# Designing a nanobody against a YcfA family protein

The site on this YcfA family protein poses a mixed chemical problem. Hydrophobic side chains from helices and loops lie among lysines, arginines and acidic residues, so a binder has to cover a greasy patch without stranding the charges around it. The structures and binding effects described here all come from computation, not measurement.

Target: MPKLPAIEGDEFVKFLQKIGFEIIRTKGSHVRLKSKDGKYTTVPVHKNKILPKGLLRKIIREDLQIELNEFLRLYSDFKKGKK

Starting nanobody: EVQLVESGGGLVQPGGSLRLSCAASGRTSSSYTMAWFRQAPGQEREFVAGIRLSDGSTLYADSVRGRFTNSRDNSKNTLYLQMNSLRAEDTAVYYCAAAFEYRDRSGRRGFFIAYWGQGTLVTVSS

The two are predicted to dock like this:
Amino acid sequence: MPKLPAIEGDEFVKFLQKIGFEIIRTKGSHVRLKSKDGKYTTVPVHKNKILPKGLLRKIIREDLQIELNEFLRLYSDFKKGKK
Amino acid sequence: EVQLVESGGGLVQPGGSLRLSCAASGRTSSSYTMAWFRQAPGQEREFVAGIRLSDGSTLYADSVRGRFTNSRDNSKNTLYLQMNSLRAEDTAVYYCAAAFEYRDRSGRRGFFIAYWGQGTLVTVSS
């Protein structure tokens, strides 16, 4: 099973925006996003905090509805393009 | 950021042909699949055809395979959709998209859409 990287909440929000998600609401530390094809997710953003791996797995599986290896490929491309 | 502008839509008879163009401006990524989607009245947008910028490979929805040809001109940053043997069910607004292709948990192809174009109307009617 491929390993999930450690990702901060704010970094994950930037990734989601790169692939077309739009922030539609922010309530406290929770950022709600919607993709152009109607998927929704909520990401807790806390200063310098890594997303719990269980939460990240749940978002990938249930909200994005993609396989882990597909997420890792997309995230790897995002990290390369970020620089 | 990418801006996408479609052109070439119009009225055509069944069995006819039409060529759509999508001019892309701004910064593109080799990670994009440049794709055509369409939306008939009362329907969801559906994938039609795409070209992966990473290697130039093409992909088609089953409903258009053999009738539509997706191509691009890298020097002009322009995507084309040649539509032949048009049928009434091809009537739709056609959208160009810069997309990220994925396989969902069922193994089906899906797309996260980074950018949409404005759309161009294709009407197939006698």

Numbering runs sequentially along each chain, not by an antibody scheme. The nanobody engages mainly through CDR3: its Phe100, Tyr102 and Phe112 meet the hydrophobic patch, while its backbone hydrogen-bonds to target Lys36, Glu70 and Arg73. All mutations are in the nanobody, and each variant is compared with the working design, the best one so far.

## R103K and F112I

This pair is predicted to be severely damaging. In CDR3, Phe112 lies against target Ile19, Phe21, Leu64, Ile66 and Leu74, and the Arg103 backbone bonds to target Glu70. The variant has no reliable placement on the target. Lysine keeps the charge and backbone, so the smaller, branched isoleucine is the likelier culprit.

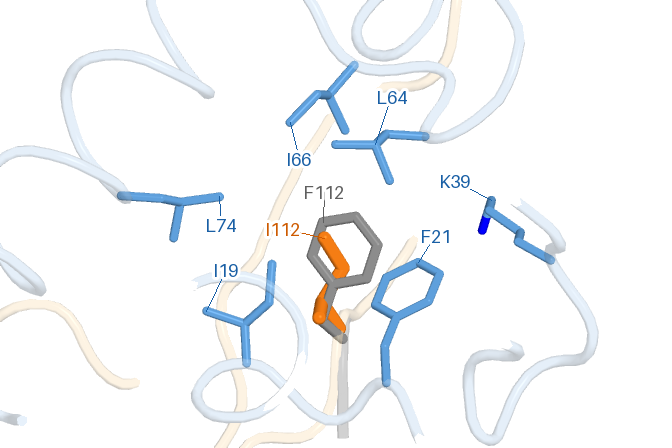
F112I, with the old side chain gray, the new one orange, and target residues including Ile19, Phe21 and Leu64 blue. Dashes in these pictures mark polar contacts in a single prediction; a bond that most other predictions lack is treated as absent in the text.

## Y32P and D104L

These mutations give a better predicted binder, which becomes the working design. Tyr32 in CDR1 only grazes target Lys18, and proline makes no lasting contact. Position 104 in CDR3 brushes target Gln65 as either aspartate or leucine.

The larger differences are elsewhere. Nanobody Ser30 gains a hydrogen bond to target Lys18, and Tyr102 now rests against target Glu70. Nanobody Arg105 leaves target Ile66 and Arg61, escaping a like charge. The loops may have resettled, though neither mutation can be credited alone.

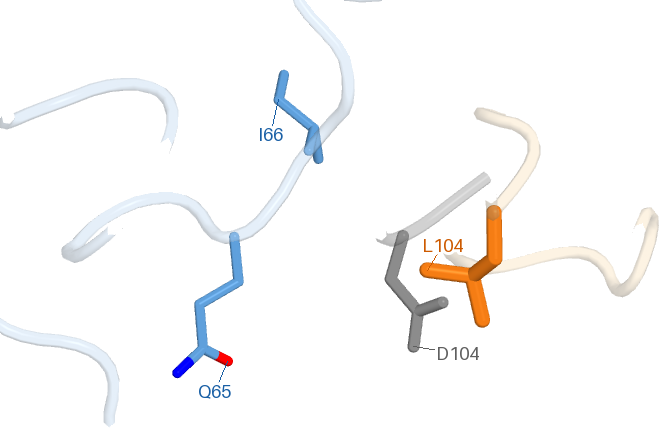
D104L beside target Gln65 and Ile66.

## S30Q, F100V and F112L

The result is a much poorer predicted binder. Before mutation, Ser30 bonds to target Lys18, Phe100 covers target Lys18, Ile19 and Leu74, and Phe112 sits in the patch. Afterwards the model cannot settle on a complex. Shrinking both rings plausibly leaves too little hydrophobic coverage.

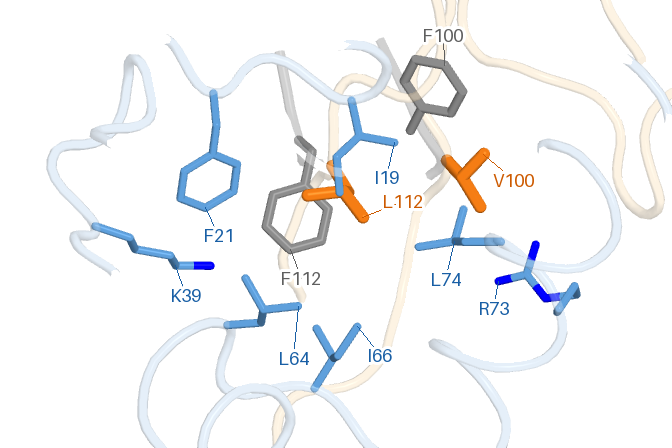
F112L and F100V with target Ile19, Phe21, Leu64, Ile66 and Leu74.

## S30T, Y102F and R103G

Together these are predicted to be advantageous, and all are carried forward. Thr30 keeps a hydroxyl and the hydrogen bond to target Lys18. Phe102 gives up tyrosine's bond to target Lys39 but stays against Ile66 and Glu70. Gly103 preserves the backbone bond to target Glu70, which needs no side chain.

Nanobody Arg109 also comes near target Arg73, a potential repulsion, so the contacts do not explain the gain. They do suggest that the hydroxyl at 102 and the arginine at 103 are dispensable.

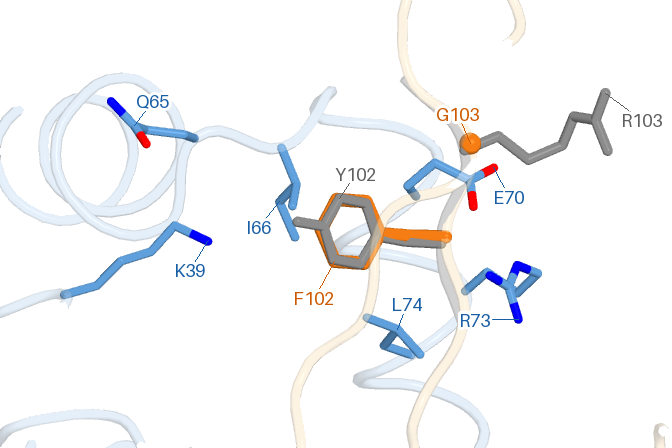
Y102F and R103G near target Lys39, Ile66, Glu70 and Arg73.

## R105G and I113Y

Predicted binding suffers heavily. In CDR3 of the working design, Arg105 forms a salt bridge with target Glu67, and Ile113 leans on target Lys36. Glycine cannot pair with a charge and tyrosine adds bulk, either of which could explain why no dependable complex emerges.

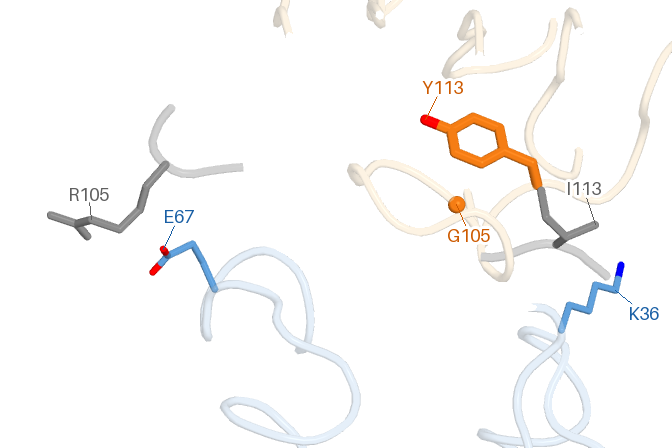
I113Y and R105G with target Lys36 and Glu67.

## F100V and A114S

This variant is a far poorer predicted binder, with no clear binding mode. Valine removes the ring covering target Ile19 and Leu74. Serine could in principle keep the backbone bond from CDR3 Ala114 to target Lys36, so suspicion falls more on position 100.

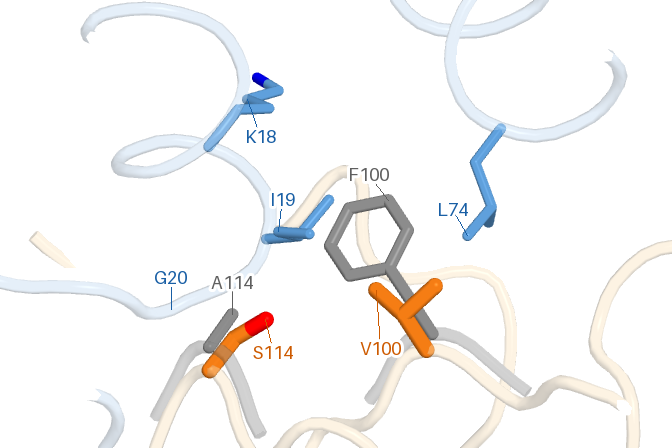
F100V and A114S near target Lys18, Ile19, Gly20 and Leu74.

## T30Q, E101D and F112V

The combination is predicted to be very damaging, and its position on the target is uncertain. Glutamine lengthens the residue bonding to target Lys18, and aspartate shortens CDR3 Glu101, whose backbone bonds to target Arg73. Valine probably spans too little of Phe112's patch.

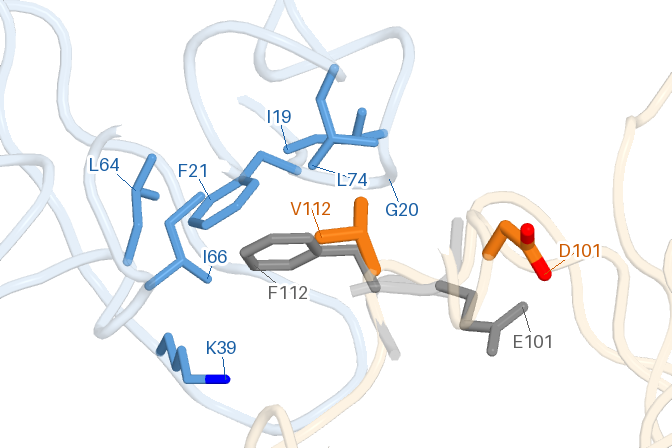
F112V and E101D laid onto the working design's pose, with target Ile19, Phe21, Leu64 and Ile66.

## F100Y, G103E and F111L

A large predicted loss follows, leaving no trustworthy contacts. CDR3 Phe111 only skims target Asp37, though it might support the loop. Tyrosine brings a hydroxyl toward target Ile19 and Leu74, while glutamate puts an acid on the residue that bonds to target Glu70. Any of these could hurt.

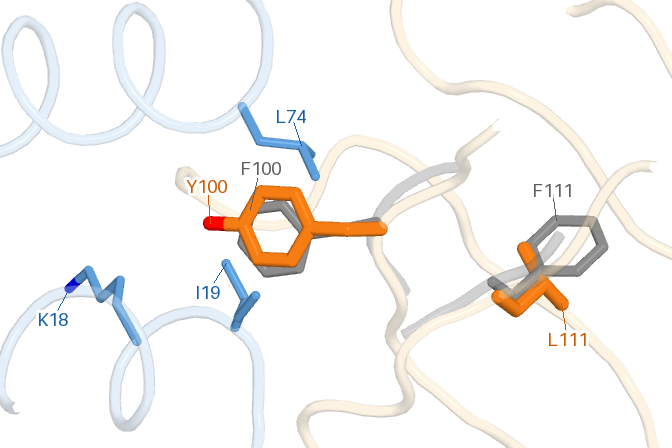
F100Y and F111L with target Lys18, Ile19 and Leu74.

## F100Y, E101T and F111Y

Here too the prediction is much poorer, and the complex is ill-defined. Threonine's branching could disturb the backbone bond to target Arg73, and the marginal Phe111 contact explains little. The recurrence of F100Y hints that aromaticity alone is insufficient beside target Ile19 and Leu74.

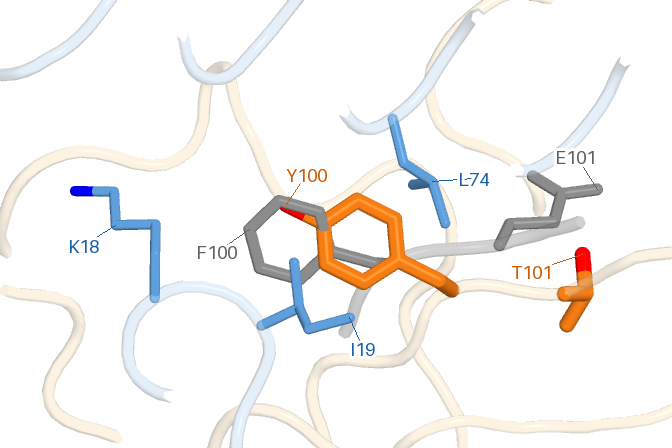
F100Y and E101T near target Lys18, Ile19 and Leu74.

## T30H, F100I and I113D

These changes are predicted to be strongly damaging, and no convincing arrangement remains. Histidine replaces the small hydroxyl partner of target Lys18, and isoleucine lacks Phe100's flat face. Aspartate might pair with target Lys36, but it sacrifices Ile113's nonpolar contact with that residue.

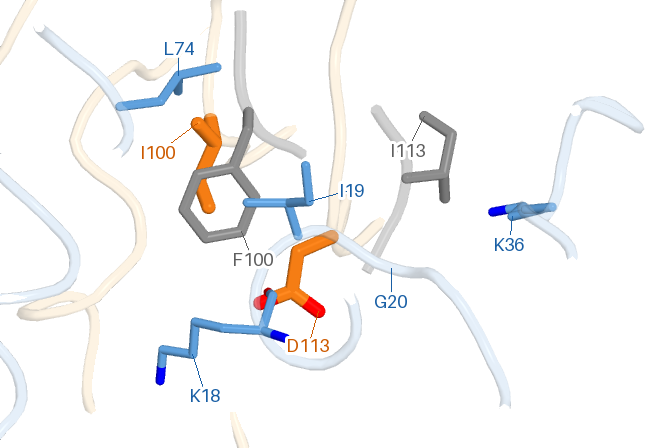
F100I and I113D with target Lys18, Ile19, Lys36 and Leu74.

## G103S and A114L

The pair makes a far poorer predicted binder that cannot be placed with confidence. Both original residues bond through the backbone, to target Glu70 and Lys36 respectively. Position 103 has already accommodated arginine, so crowding by Leu114 seems the more plausible cause.

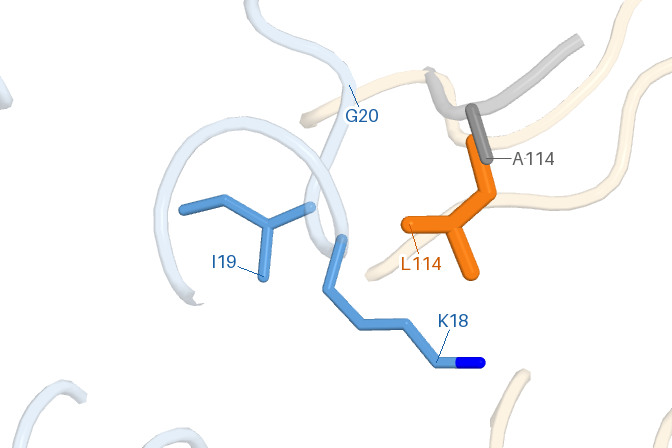
A114L beside target Lys18, Ile19 and Gly20.

## R105K and F112S

Predicted binding drops sharply, with no settled orientation. Lysine could still pair with target Glu67, although its reach is shorter. Small, polar serine is a poor match for the hydrophobic patch under Phe112 and probably matters more.

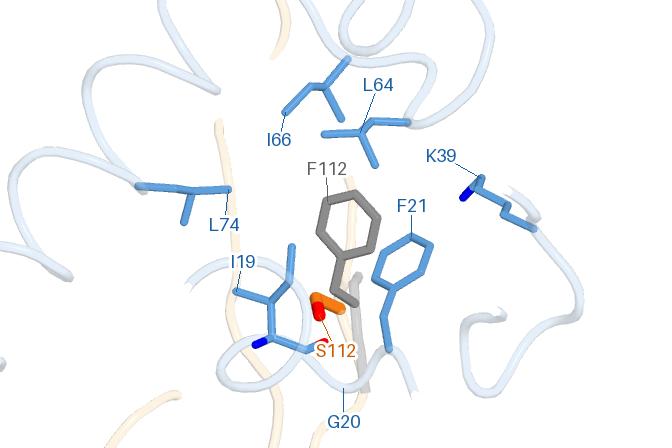
F112S laid onto the working design's pose, with target Ile19, Phe21, Leu64, Ile66 and Leu74.

## T30S, F100V and G103R

This set is predicted to be severely damaging, leaving the interface unresolved. Ser30 and Arg103 are reversions that previously bonded to target Lys18 and Glu70. That points toward Val100 and its reduced coverage of target Ile19 and Leu74, although the reversions may contribute.

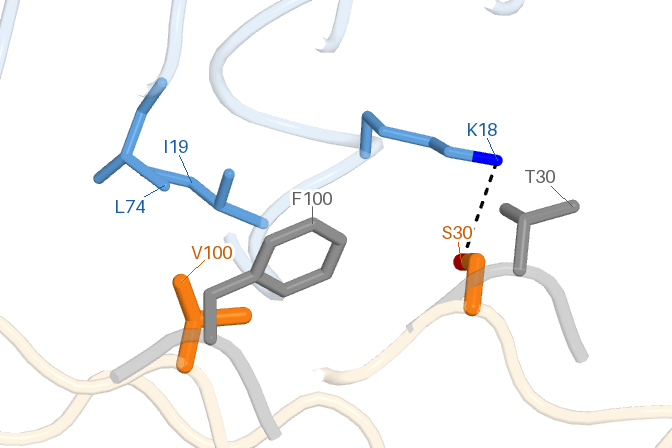
F100V and T30S near target Lys18, Ile19 and Leu74.

## T30S, G103R and A114H

The variant is a much poorer predicted binder and finds no credible fit. The same reversions now accompany histidine at 114. Its ring may keep the backbone from approaching target Lys36, as suspected for leucine.

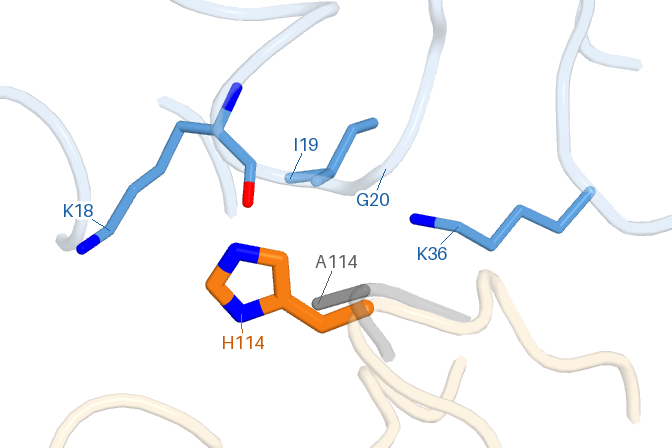
A114H with target Lys18, Ile19, Gly20 and Lys36.

## R105Q, F112G and I113F

Heavy damage is predicted, and the placement becomes doubtful. Glutamine removes the charge facing target Glu67, glycine strips the side chain from the hydrophobic patch, and phenylalanine enlarges the neighbor of target Lys36. Their effects cannot be separated.

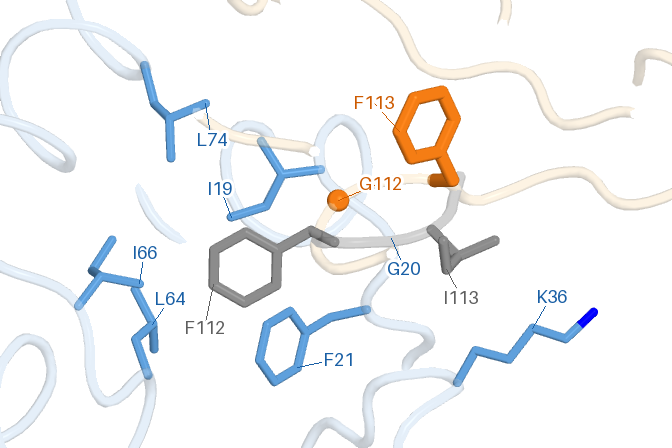
F112G and I113F with target Ile19, Phe21, Lys36, Leu64 and Ile66.

## F102L and F112M

These mutations yield a far poorer predicted binder with no reliable geometry. Both stay hydrophobic, but they remove the rings lying against target Ile66 and its neighbors. Flat, rigid side chains may suit this surface better than flexible ones.

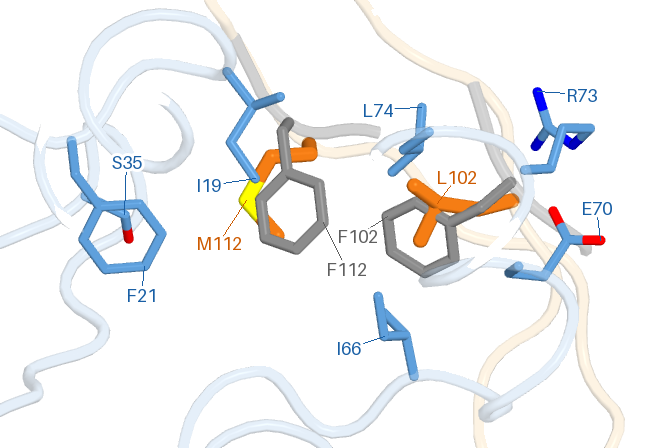
F112M and F102L near target Ile19, Phe21, Ile66, Glu70 and Leu74.

## F102W and G103Q

This pair is predicted to be highly damaging, and the complex is again uncertain. Tryptophan may be too broad for Phe102's place against target Ile66 and Glu70. Glutamine could also restrict the backbone that bonds to Glu70, though arginine fits there in earlier designs.

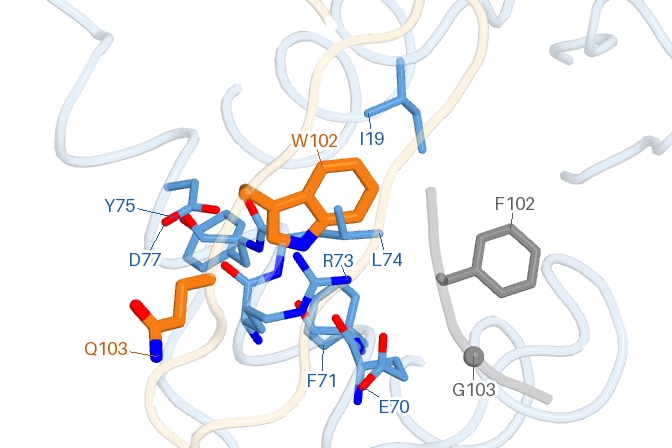
F102W and G103Q laid onto the working design's pose, with target Glu70, Arg73 and Leu74.

## What this target wants

The best design carries S30T, Y32P, Y102F, R103G and D104L. It is a far better predicted binder than the start, with a confidently modelled interface.

Final nanobody: EVQLVESGGGLVQPGGSLRLSCAASGRTSTSPTMAWFRQAPGQEREFVAGIRLSDGSTLYADSVRGRFTNSRDNSKNTLYLQMNSLRAEDTAVYYCAAAFEFGLRSGRRGFFIAYWGQGTLVTVSS

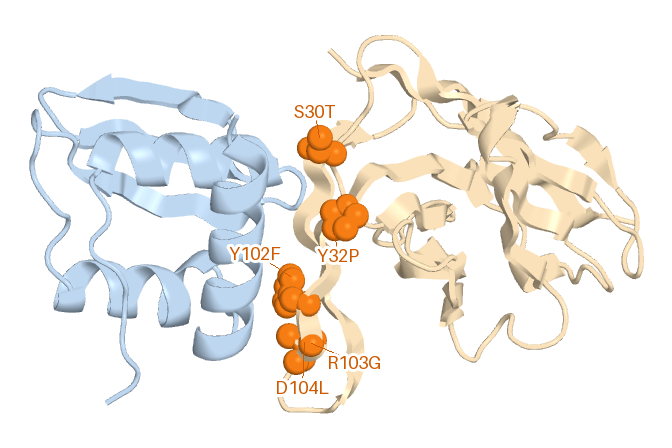
The final complex, with the target pale blue, the nanobody pale orange and side chains that differ from the start as orange spheres.

The predictions favor phenylalanine at nanobody positions 100, 102 and 112, covering the patch formed by target Ile19, Phe21, Leu64, Ile66 and Leu74. Tyrosine also fits at 102. Around this core, they favor a small hydroxyl residue at 30 for target Lys18, arginine at 105 for target Glu67, and Ile113 and framework Trp116 against target Lys36. Glu101, Gly103 and Ala114 supply backbone bonds to target Arg73, Glu70 and Lys36, so the loop's shape probably matters as much as those side chains.

The predictions argue against replacing Phe100 or Phe112, even conservatively, enlarging Ala114, or disturbing Arg105 and Ile113. Every variant combines mutations, so these position-level preferences remain inferences.